The target was a bacterial DUF559 domain-containing protein.

Target sequence: MSLRGDSLYFPYNPALVARAKILRKNMTSTERKLWFEYLRQFPLKVYRQRPIDHYIVDFFCPKLKLVIEVDGETHFIDEAQEYDRVRSEILQGYGLKILRFTNDEVLQNFSAVCTSIEENLPF

Starting minibinder: DDDDDDEYDPMGLDEEEWREMMRIAEAEQAEIDRKVEEAEAAGMSPRQVAAKRAYLNDKALREALAAYEELMRRKREREAREQ

Backbone model:
């Protein structure tokens, strides 16, 4: 399976573009909250449901090489844990930093979530 | 509010191939939504529903990769014959 993308900085598999477009139209309520209340207005460009490698990430800021994800409760599924570990290793191999927040953190501790993301700004 | 959709190149697919990929993705999403609604109606907990949704999304992602590979195989074969 071949990978295509914008040069060598942020490669992605083109097969994921159609799926990513659908996911952007079907964001969870928690993802919508984080996007519309904070990330859409972020000082640097943030993309939603961005294909990277063979994966689609919830939010991506290219200038910061920052992936932001709102994880559901799949963490306690054993197969999901190994898959998520491999996924994280591959994304980090591209030089990407991954911030993960639970749905509860976004819904119940929103300001702390925003602060954690904001700490990655160079200014 | 979908103003960042046009930042993707269409993957080197012609318009009919792109339309087919979109049709597949839309059909899979409709099926995912239906199965999630059935799980909710059957009384599955929110935790169980979230796990089911994640599983269905991963399956759809893998199917999209397979569909793309098949489309590209057919495209390469067609182009080889037209030389």
């Amino acid at each position: 399976m071949s990978l295509r993308g914008d040069s060598l900085y942020f490669p992605y598999n083109p097969a994921l573009v159609a799926r990513a477009k659908i996911l952007r139209k079907n964001m969870t309520s928690t993802e919508r909250k984080l996007w519309f209340e904070y990330l859409r207005q972020f000082p640097l460009k943030v993309y939603r449901q961005r294909p990277i490698d063979h994966y689609i990430v919830d939010f991506f800021c290219p200038k910061l090489k920052l992936v932001i994800e709102v994880d559901g409760e799949t963490h306690f599924i054993d197969e999901a844990q190994e898959y998520d570990r491999v996924r994280s290793e591959i994304l980090q191999g591209y030089g990407l930093k991954i911030l993960r927040f639970t749905n509860d953190e976004v819904l119940q501790n929103f300001s702390a979530v925003c602060t954690s993301i904001e700490e990655n700004l160079p200014f | 509010d979908d103003d960042d959709d046009d930042e993707y190149d269409p993957m080197g697919l012609d318009e009919e191939e792109w339309r087919e990929m979109m049709r597949i993705a839309e059909a899979e999403q409709a099926e995912i939504d239906r199965k999630v609604e059935e799980a909710e109606a059957a009384g599955m907990s929110p935790r169980q529903v979230a796990a089911k949704r994640a599983y269905l999304n991963d399956k759809a992602l893998r199917e999209a990769l397979a569909a793309y590979e098949e489309l590209m195989r057919r495209k390469r074969e067609r182009e080889a014959r037209e030389q």

All structures and binding effects here were computed, and none was measured by experiment.

## Design 1: A54G/A60S

In the binder's second helix, Ala54 lay against target Thr74 and Ala60 grazed target Arg19. For the A54G/A60S variant, predicted affinity declined, and the starting design remained the running best. The complex could not be modelled with confidence. Glycine and serine both favor helices less than alanine does, so either mutation may have loosened this one.

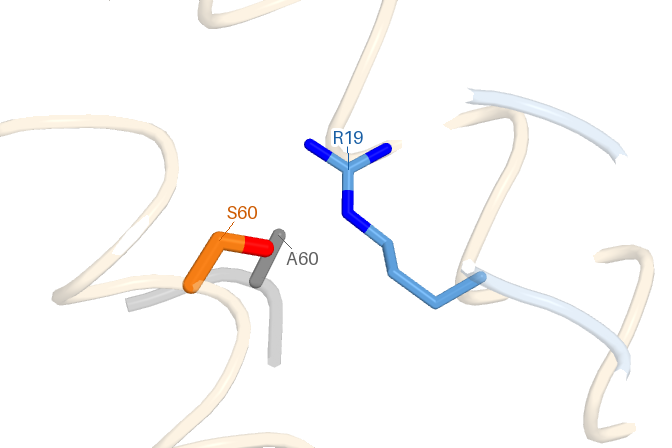
A60S beside target Arg19, with the old side chain in gray, the new one in orange and target residues in blue. In every panel, a dashed line is a polar contact in that particular model; some don't hold up in repeat predictions, and the text doesn't count them.

## Design 2: E7L

Glu7, in the binder's N-terminal loop, had no consistent contact with the target. E7L had essentially no effect on predicted binding and was not kept. The leucine reached target Val17, Arg24 and Pro51, but burying it may only have repaid the cost of pinning down a flexible loop.

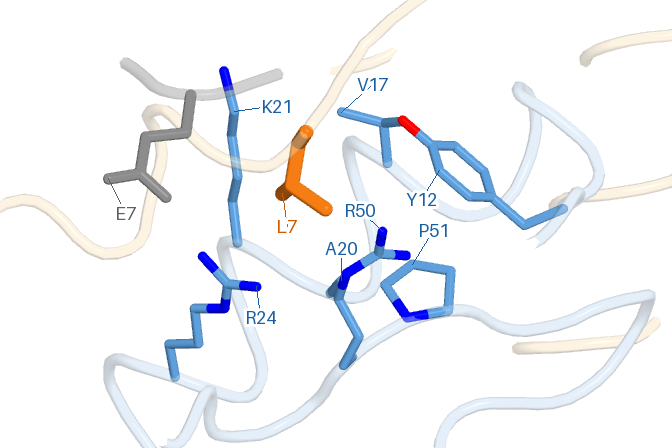
E7L near target Val17, Arg24 and Pro51, with the old binder laid onto the new pose.

## Design 3: A54K

A54K lengthened the small helix 2 side chain resting on target Thr74. The binder was then expected to grip the target more tightly, and this became the running best. Lys54 kept the Thr74 contact and extended to target Asp71. A long, positively charged side chain probably suited this acidic part of the target.

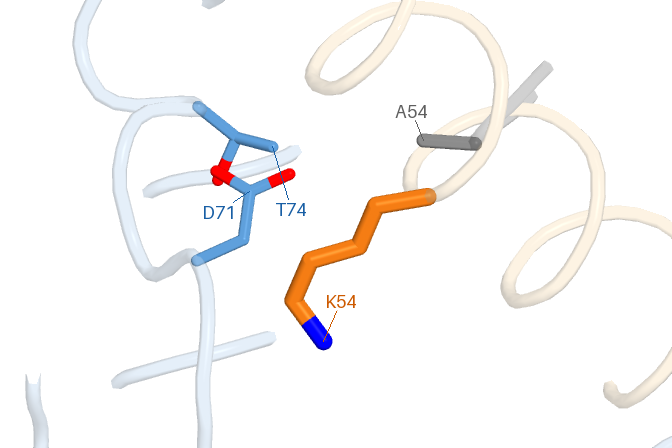
A54K with target Asp71 and Thr74.

## Design 4: L65F

Binder Leu65, in helix 2, sat against target Asn13, Leu16 and His54. L65F made the binder less sticky toward the target in the prediction and was dropped. Phenylalanine retained Asn13 and His54 but lost Leu16, while binder Lys54 left target Thr74 and paired with target Asp58. The flat ring probably fitted this spot less well than branched leucine.

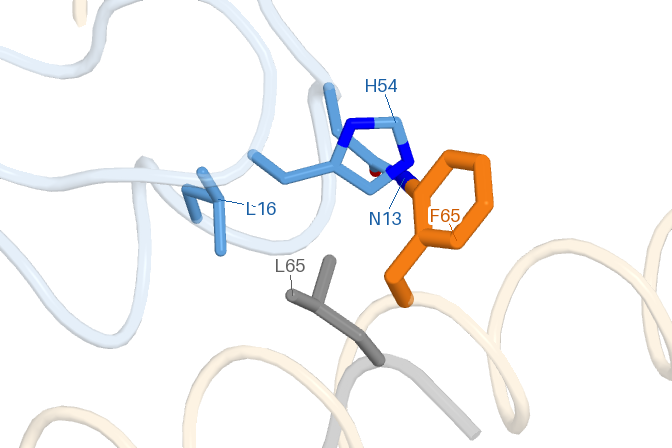
L65F with target Asn13, Leu16 and His54.

## Design 5: D4E/R47G

Binder Asp4, in the loop, formed a salt bridge with target Lys45, and Arg47, in helix 2, formed one with target Glu73. Computed binding strength for D4E/R47G seemed level with the running best, which stayed in place. Both bridges disappeared, but Gly47 made a backbone hydrogen bond to Glu73, and binder Ala51 settled against target Gly72 and Glu73. That close approach may have offset the lost charge pairs.

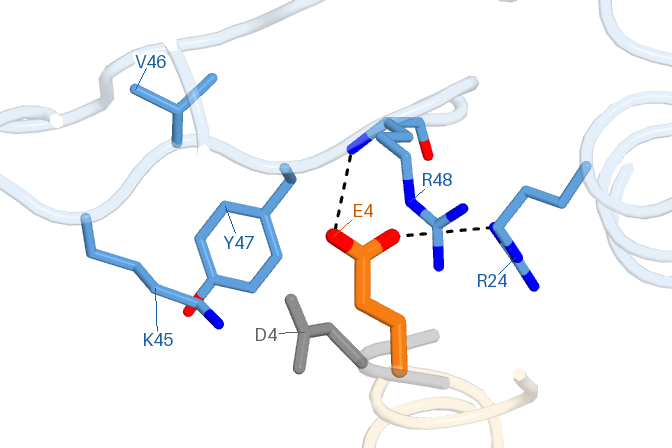
D4E near target Arg24, Lys45, Tyr47 and Arg48.

## Design 6: A50I/L61Y

In binder helix 2, Ala50 only brushed target Asp71 and Asn103, whereas Leu61 nestled among target Leu16, Arg19, Tyr55 and Ile56. Predicted affinity fell sharply for A50I/L61Y, and it was discarded. No reliable binding pose emerged. Tyrosine may have been too large and polar for the mostly hydrophobic site around Leu61, though crowding by Ile50 could also have been responsible.

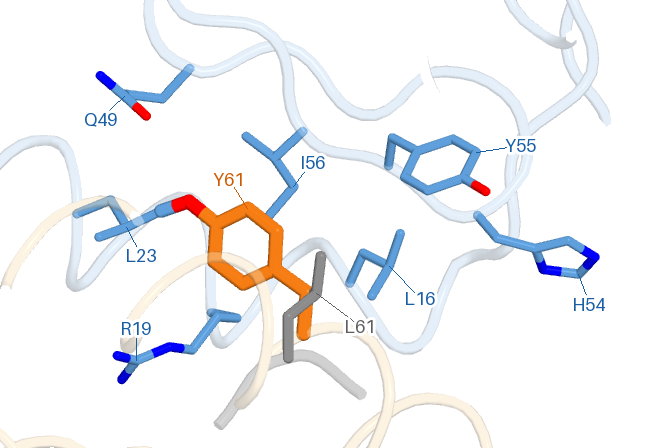
L61Y among target Leu16, Arg19, Tyr55 and Ile56.

## Design 7: D5E/Y8R/Q29N

In the binder's loop, Asp5 paired with target Arg24, and Tyr8 touched target Tyr12, Val17 and Arg50, hydrogen-bonding to the last. Gln29, in helix 1, hydrogen-bonded to target Arg19 and touched Ile22 and Asn26. D5E/Y8R/Q29N was about neutral for predicted binding and was not carried forward. Glu5 preserved the salt bridge, but Arg8 merely skimmed target Arg4, and the shorter Asn29 reached only Ile22. The contacts did not explain why these losses cost so little.

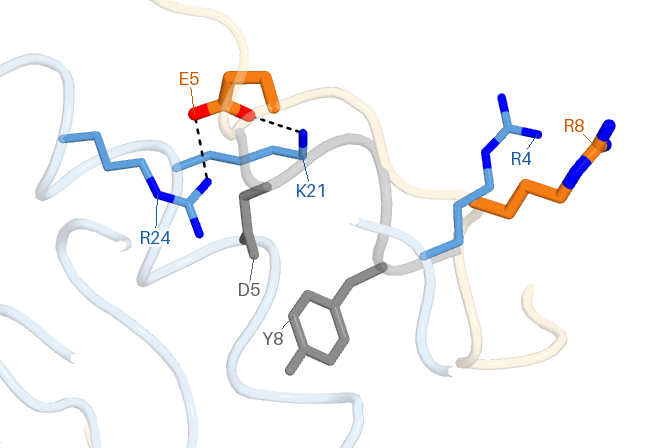
D5E and Y8R near target Arg4, Lys21 and Arg24, with the old binder laid onto the new pose.

## Design 8: W18F/R62L

Binder Trp18, in helix 1, covered target Val17, Ala18 and Lys21, and Arg62, in helix 2, leaned on target Tyr83. With W18F/R62L, the binder was predicted to hold the target more tightly, making this the running best. Phe18 covered the same residues, and Leu62 had no lasting target contact. Elsewhere, binder Glu7 met target Tyr47 and binder Ala25 met target Arg19. The binder may have seated slightly differently, but neither mutation could be credited alone.

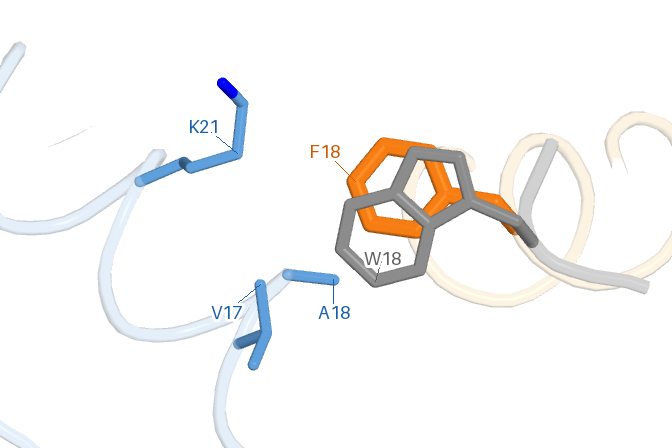
W18F with target Val17, Ala18 and Lys21.

## Design 9: D58A

Binder Asp58, in helix 2, touched target Tyr83 and lay near the like charge of target Asp84. D58A left the binder far less sticky in the model and was not retained. Alanine kept the Tyr83 contact and removed the apparent repulsion, so the local chemistry did not explain the drop. Distant contacts shifted: binder Glu28 gained a salt bridge to target Arg19, while binder Asp4, Glu7 and Ala25 lost their contacts with target Arg48, Tyr47 and Arg19, respectively.

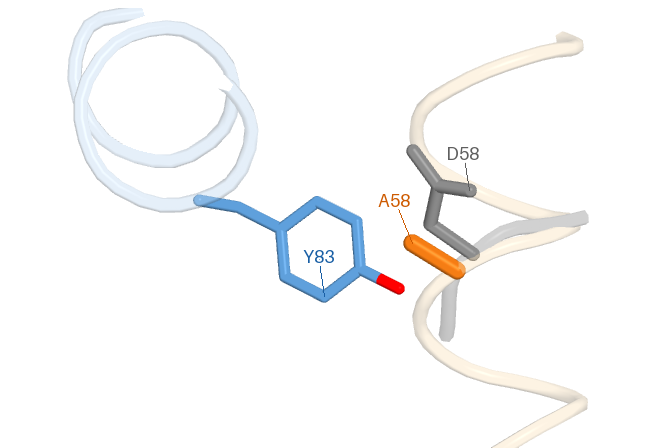
D58A beside target Tyr83.

## Design 10: E7L/Y8P/M22Y

In the binder's loop, Glu7 hydrogen-bonded to target Tyr47, and Tyr8 touched target Tyr12, Val17, Arg50 and Pro51. Met22, in helix 1, lay on target Ala18, Lys21 and Ile22. Predicted binding strength for E7L/Y8P/M22Y came out higher, and it became the running best.

On the target, Leu7 now rested against Ala20, Lys21 and Arg24, Pro8 against Tyr12 and Pro51, and Tyr22 against Lys21 and Ile22. Binder Asp6 gained salt bridges to target Arg24 and Lys45, and binder Pro10 met target Val17. Proline may have stiffened the loop in a useful shape. E7L alone had been neutral earlier, suggesting that the gain involved at least one of the other mutations.

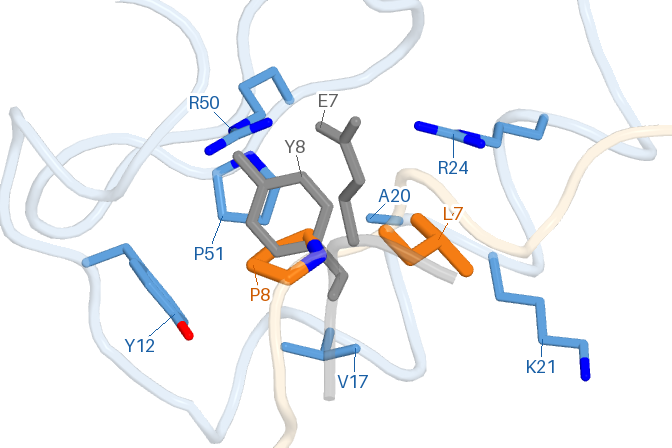
Y8P and E7L near target Tyr12, Ala20, Lys21, Arg24 and Pro51.

## Design 11: L7D/P10Y/Q29W

Binder Leu7 lay against target Ala20, Lys21 and Arg24, and Pro10 against target Val17. Gln29 linked helix 1 to target Arg19, Ile22 and Asn26. Modelled affinity dropped steeply for L7D/P10Y/Q29W, which was set aside. Asp7 formed salt bridges with Lys21 and Arg24, but binder Asp6 lost its own to Arg24. Tyr10 stayed on Val17, and Trp29 added target Leu23 while giving up the Arg19 hydrogen bond. Binder Ala25 also lost its backbone bond to Arg19, so the bulky tryptophan may have displaced helix 1, though its effect was not isolated.

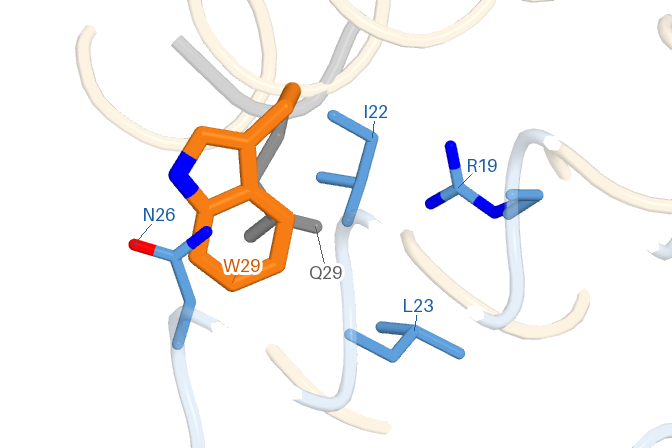
Q29W with target Arg19, Ile22, Leu23 and Asn26.

## Design 12: D6E

Asp6, in the binder's loop, bridged target Arg24 and Lys45 and touched Tyr47. D6E had no clear effect on computed binding and was not adopted. Glutamate only grazed target Arg24 and Arg50, while binder Asp5 gained a salt bridge to target Arg48. The acidic loop seemed able to trade one basic partner for another.

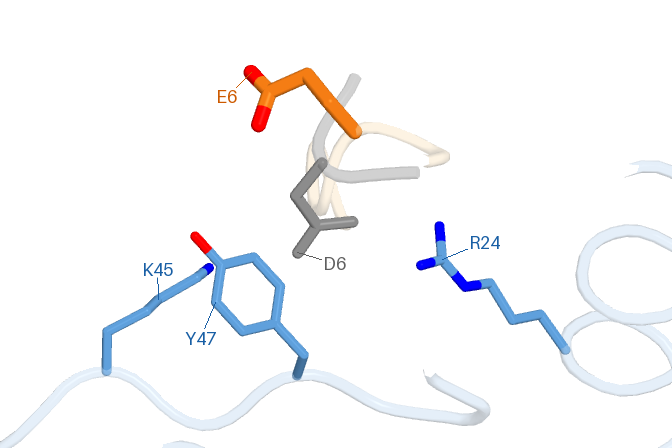
D6E near target Arg24, Lys45 and Tyr47.

## Design 13: P10G

Pro10, further along the binder's loop, rested on target Val17. After P10G, the binder was expected to grip about as tightly as the running best, which was retained. Glycine lost that contact and the loop rearranged: binder Asp4 paired with target Arg24, and Asp6 exchanged target Lys45 for Arg50. These replacements may have compensated.

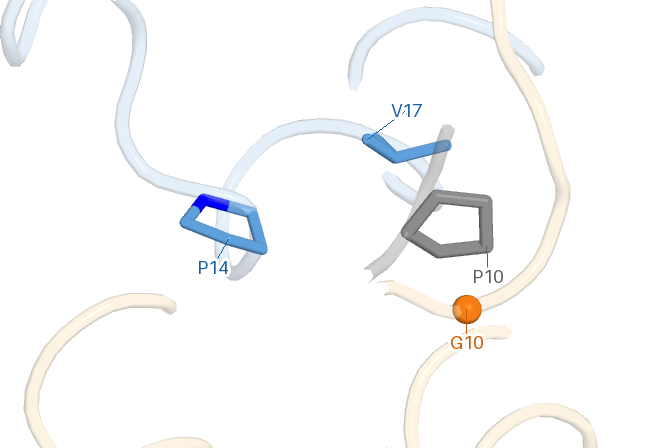
P10G near target Pro14 and Val17.

## Design 14: A25P

Binder Ala25, within helix 1, sat against target Arg19 and Ile22, and its backbone hydrogen-bonded to Arg19. A25P rendered the binder much less sticky in the prediction and was rejected. The variant had no dependable pose. Proline lacks the amide hydrogen needed within a helix and probably distorted this one right where it met the target.

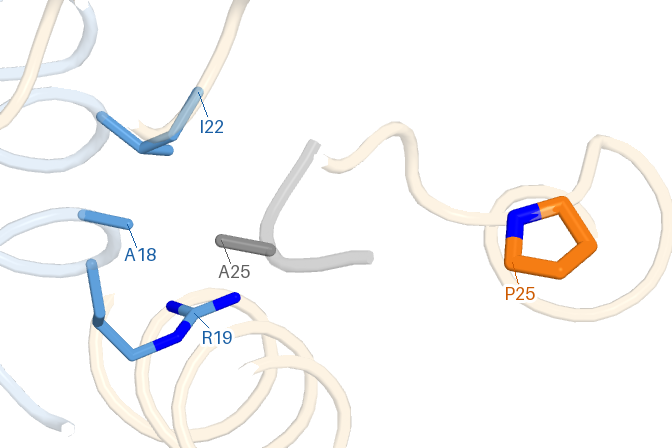
A25P near target Ala18, Arg19 and Ile22, with the variant laid onto the earlier design's pose.

## Design 15: P10M/R53S

Binder Pro10 touched target Val17, while Arg53, in helix 2, made only glancing contact with target Thr28. Computed binding strength for P10M/R53S was far below that of the running best, which stood. Neither new residue held a target contact. Binder Asp6 lost target Lys45, and Leu7 moved from target Ala20 and Lys21 to Pro51. Since glycine had been tolerated at position 10, losing the proline was unlikely to be the whole reason; methionine's bulk or the loss of Arg53 may have mattered.

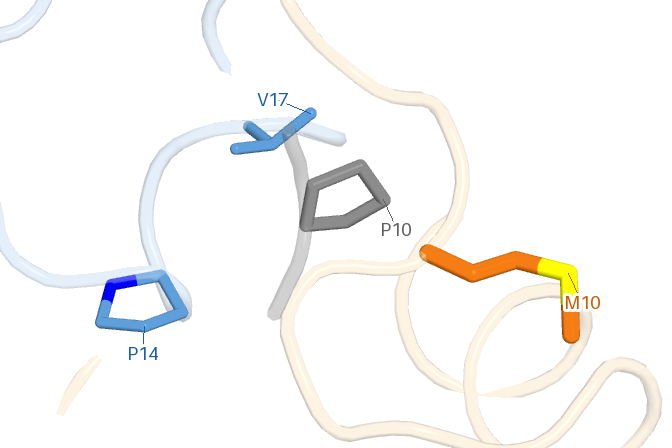
P10M near target Pro14 and Val17.

## Design 16: A64M

Ala64, in binder helix 2, scarcely reached target Ala15 and Leu16. Predicted affinity improved for A64M, which became the running best. Methionine lay against target Arg19, probably filling a gap along the nonpolar stem of that side chain. Binder Lys54 also gained a salt bridge to target Asp84, and binder Asp4 touched target Lys21.

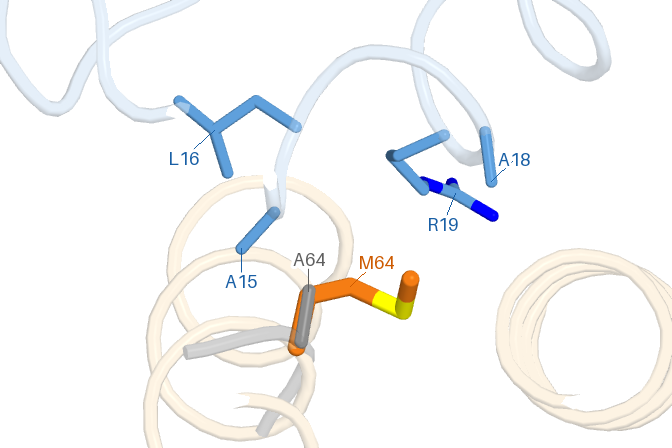
A64M with target Ala15, Leu16 and Arg19.

## Design 17: M11A/Y68F

Binder Met11, in the loop, brushed target Tyr12 and Pro14, and Tyr68, in helix 2, covered target Pro14 and Ala15. M11A/Y68F made little difference to predicted binding and was not kept. Ala11 still grazed Pro14, and Phe68 kept the tyrosine's contacts. The ring at position 68 apparently sufficed without its hydroxyl.

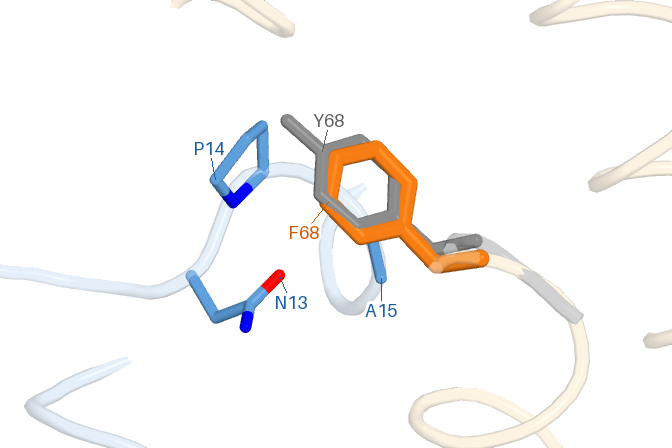
Y68F with target Asn13, Pro14 and Ala15.

## Design 18: A30R

Ala30, in binder helix 1, had no regular contact with the target. With A30R, the modelled grip was about as tight as before, and the running best was unchanged. Arginine found no partner either, probably because this position faced solvent. The salt bridge from binder Lys54 to target Asp84 disappeared without evident cost.

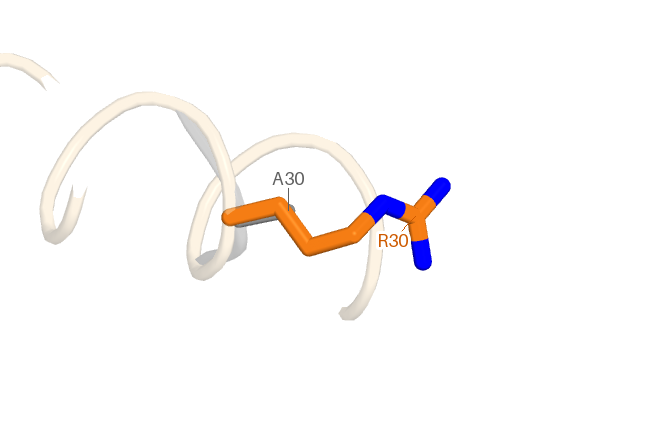
A30R, with no target residue close enough to be drawn.

## Design 19: K52V/D58A

In binder helix 2, Lys52 skimmed target Ile77, and Asp58 touched target Tyr83 close to Asp84. K52V/D58A made the binder stickier in the prediction and became the running best. Val52 still only skimmed Ile77, while Ala58 kept Tyr83 without the like-charge pairing. Binder Leu13 and Arg53 gained contacts with target Pro14 and Thr28, respectively. D58A alone had been strongly unfavorable in design 9, so any benefit from removing the charge presumably depended on K52V or on the mutations adopted in between.

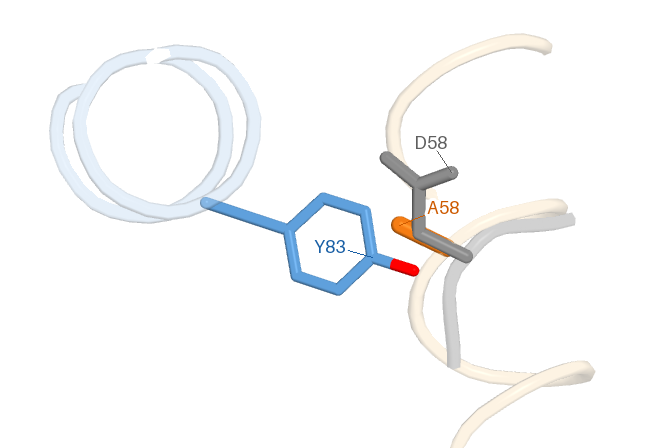
D58A next to target Tyr83.

## The final design

Design 19 was the best overall, with a confidently modelled interface and much stronger predicted binding than the start. It carried E7L/Y8P/W18F/M22Y/K52V/A54K/D58A/R62L/A64M.

Final sequence: DDDDDDLPDPMGLDEEEFREMYRIAEAEQAEIDRKVEEAEAAGMSPRQVAAVRKYLNAKALLEMLAAYEELMRRKREREAREQ

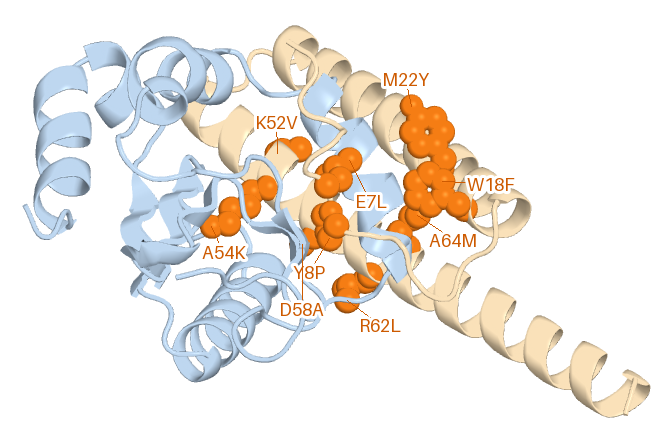
The whole final complex, with the target in pale blue, the binder in pale orange and side chains that differ from the start as orange spheres.

## What the predictions favored

The predictions favored nonpolar side chains around the target's Pro14–Ile22 stretch. Binder helix 2 supplied leucines at 61 and 65 against target Leu16, methionine at 64 against Arg19, and an aromatic ring at 68 over Pro14. Helix 1 supplied aromatics at 18 and 22, a small Ala25, and polar Glu28 and Gln29 to engage target Arg19.

Charge preferences differed by region. The clearest single-mutation lesson was a long, positive side chain at binder position 54, toward target Asp71 and Asp84. The binder's acidic loop faced target Arg24, Lys45 and Arg48, with interchangeable pairings, and Leu7 and Pro8 added nonpolar contact beside it.

The predictions argued against proline at binder position 25 and phenylalanine at 65. Tyrosine at 61, tryptophan at 29 and helix-weakening residues at 54 and 60 were also suspect, though each was tried only in combination. Alanine at 58 was favored only in the later setting with Val52, so that mutation was best judged together with the sequence around it.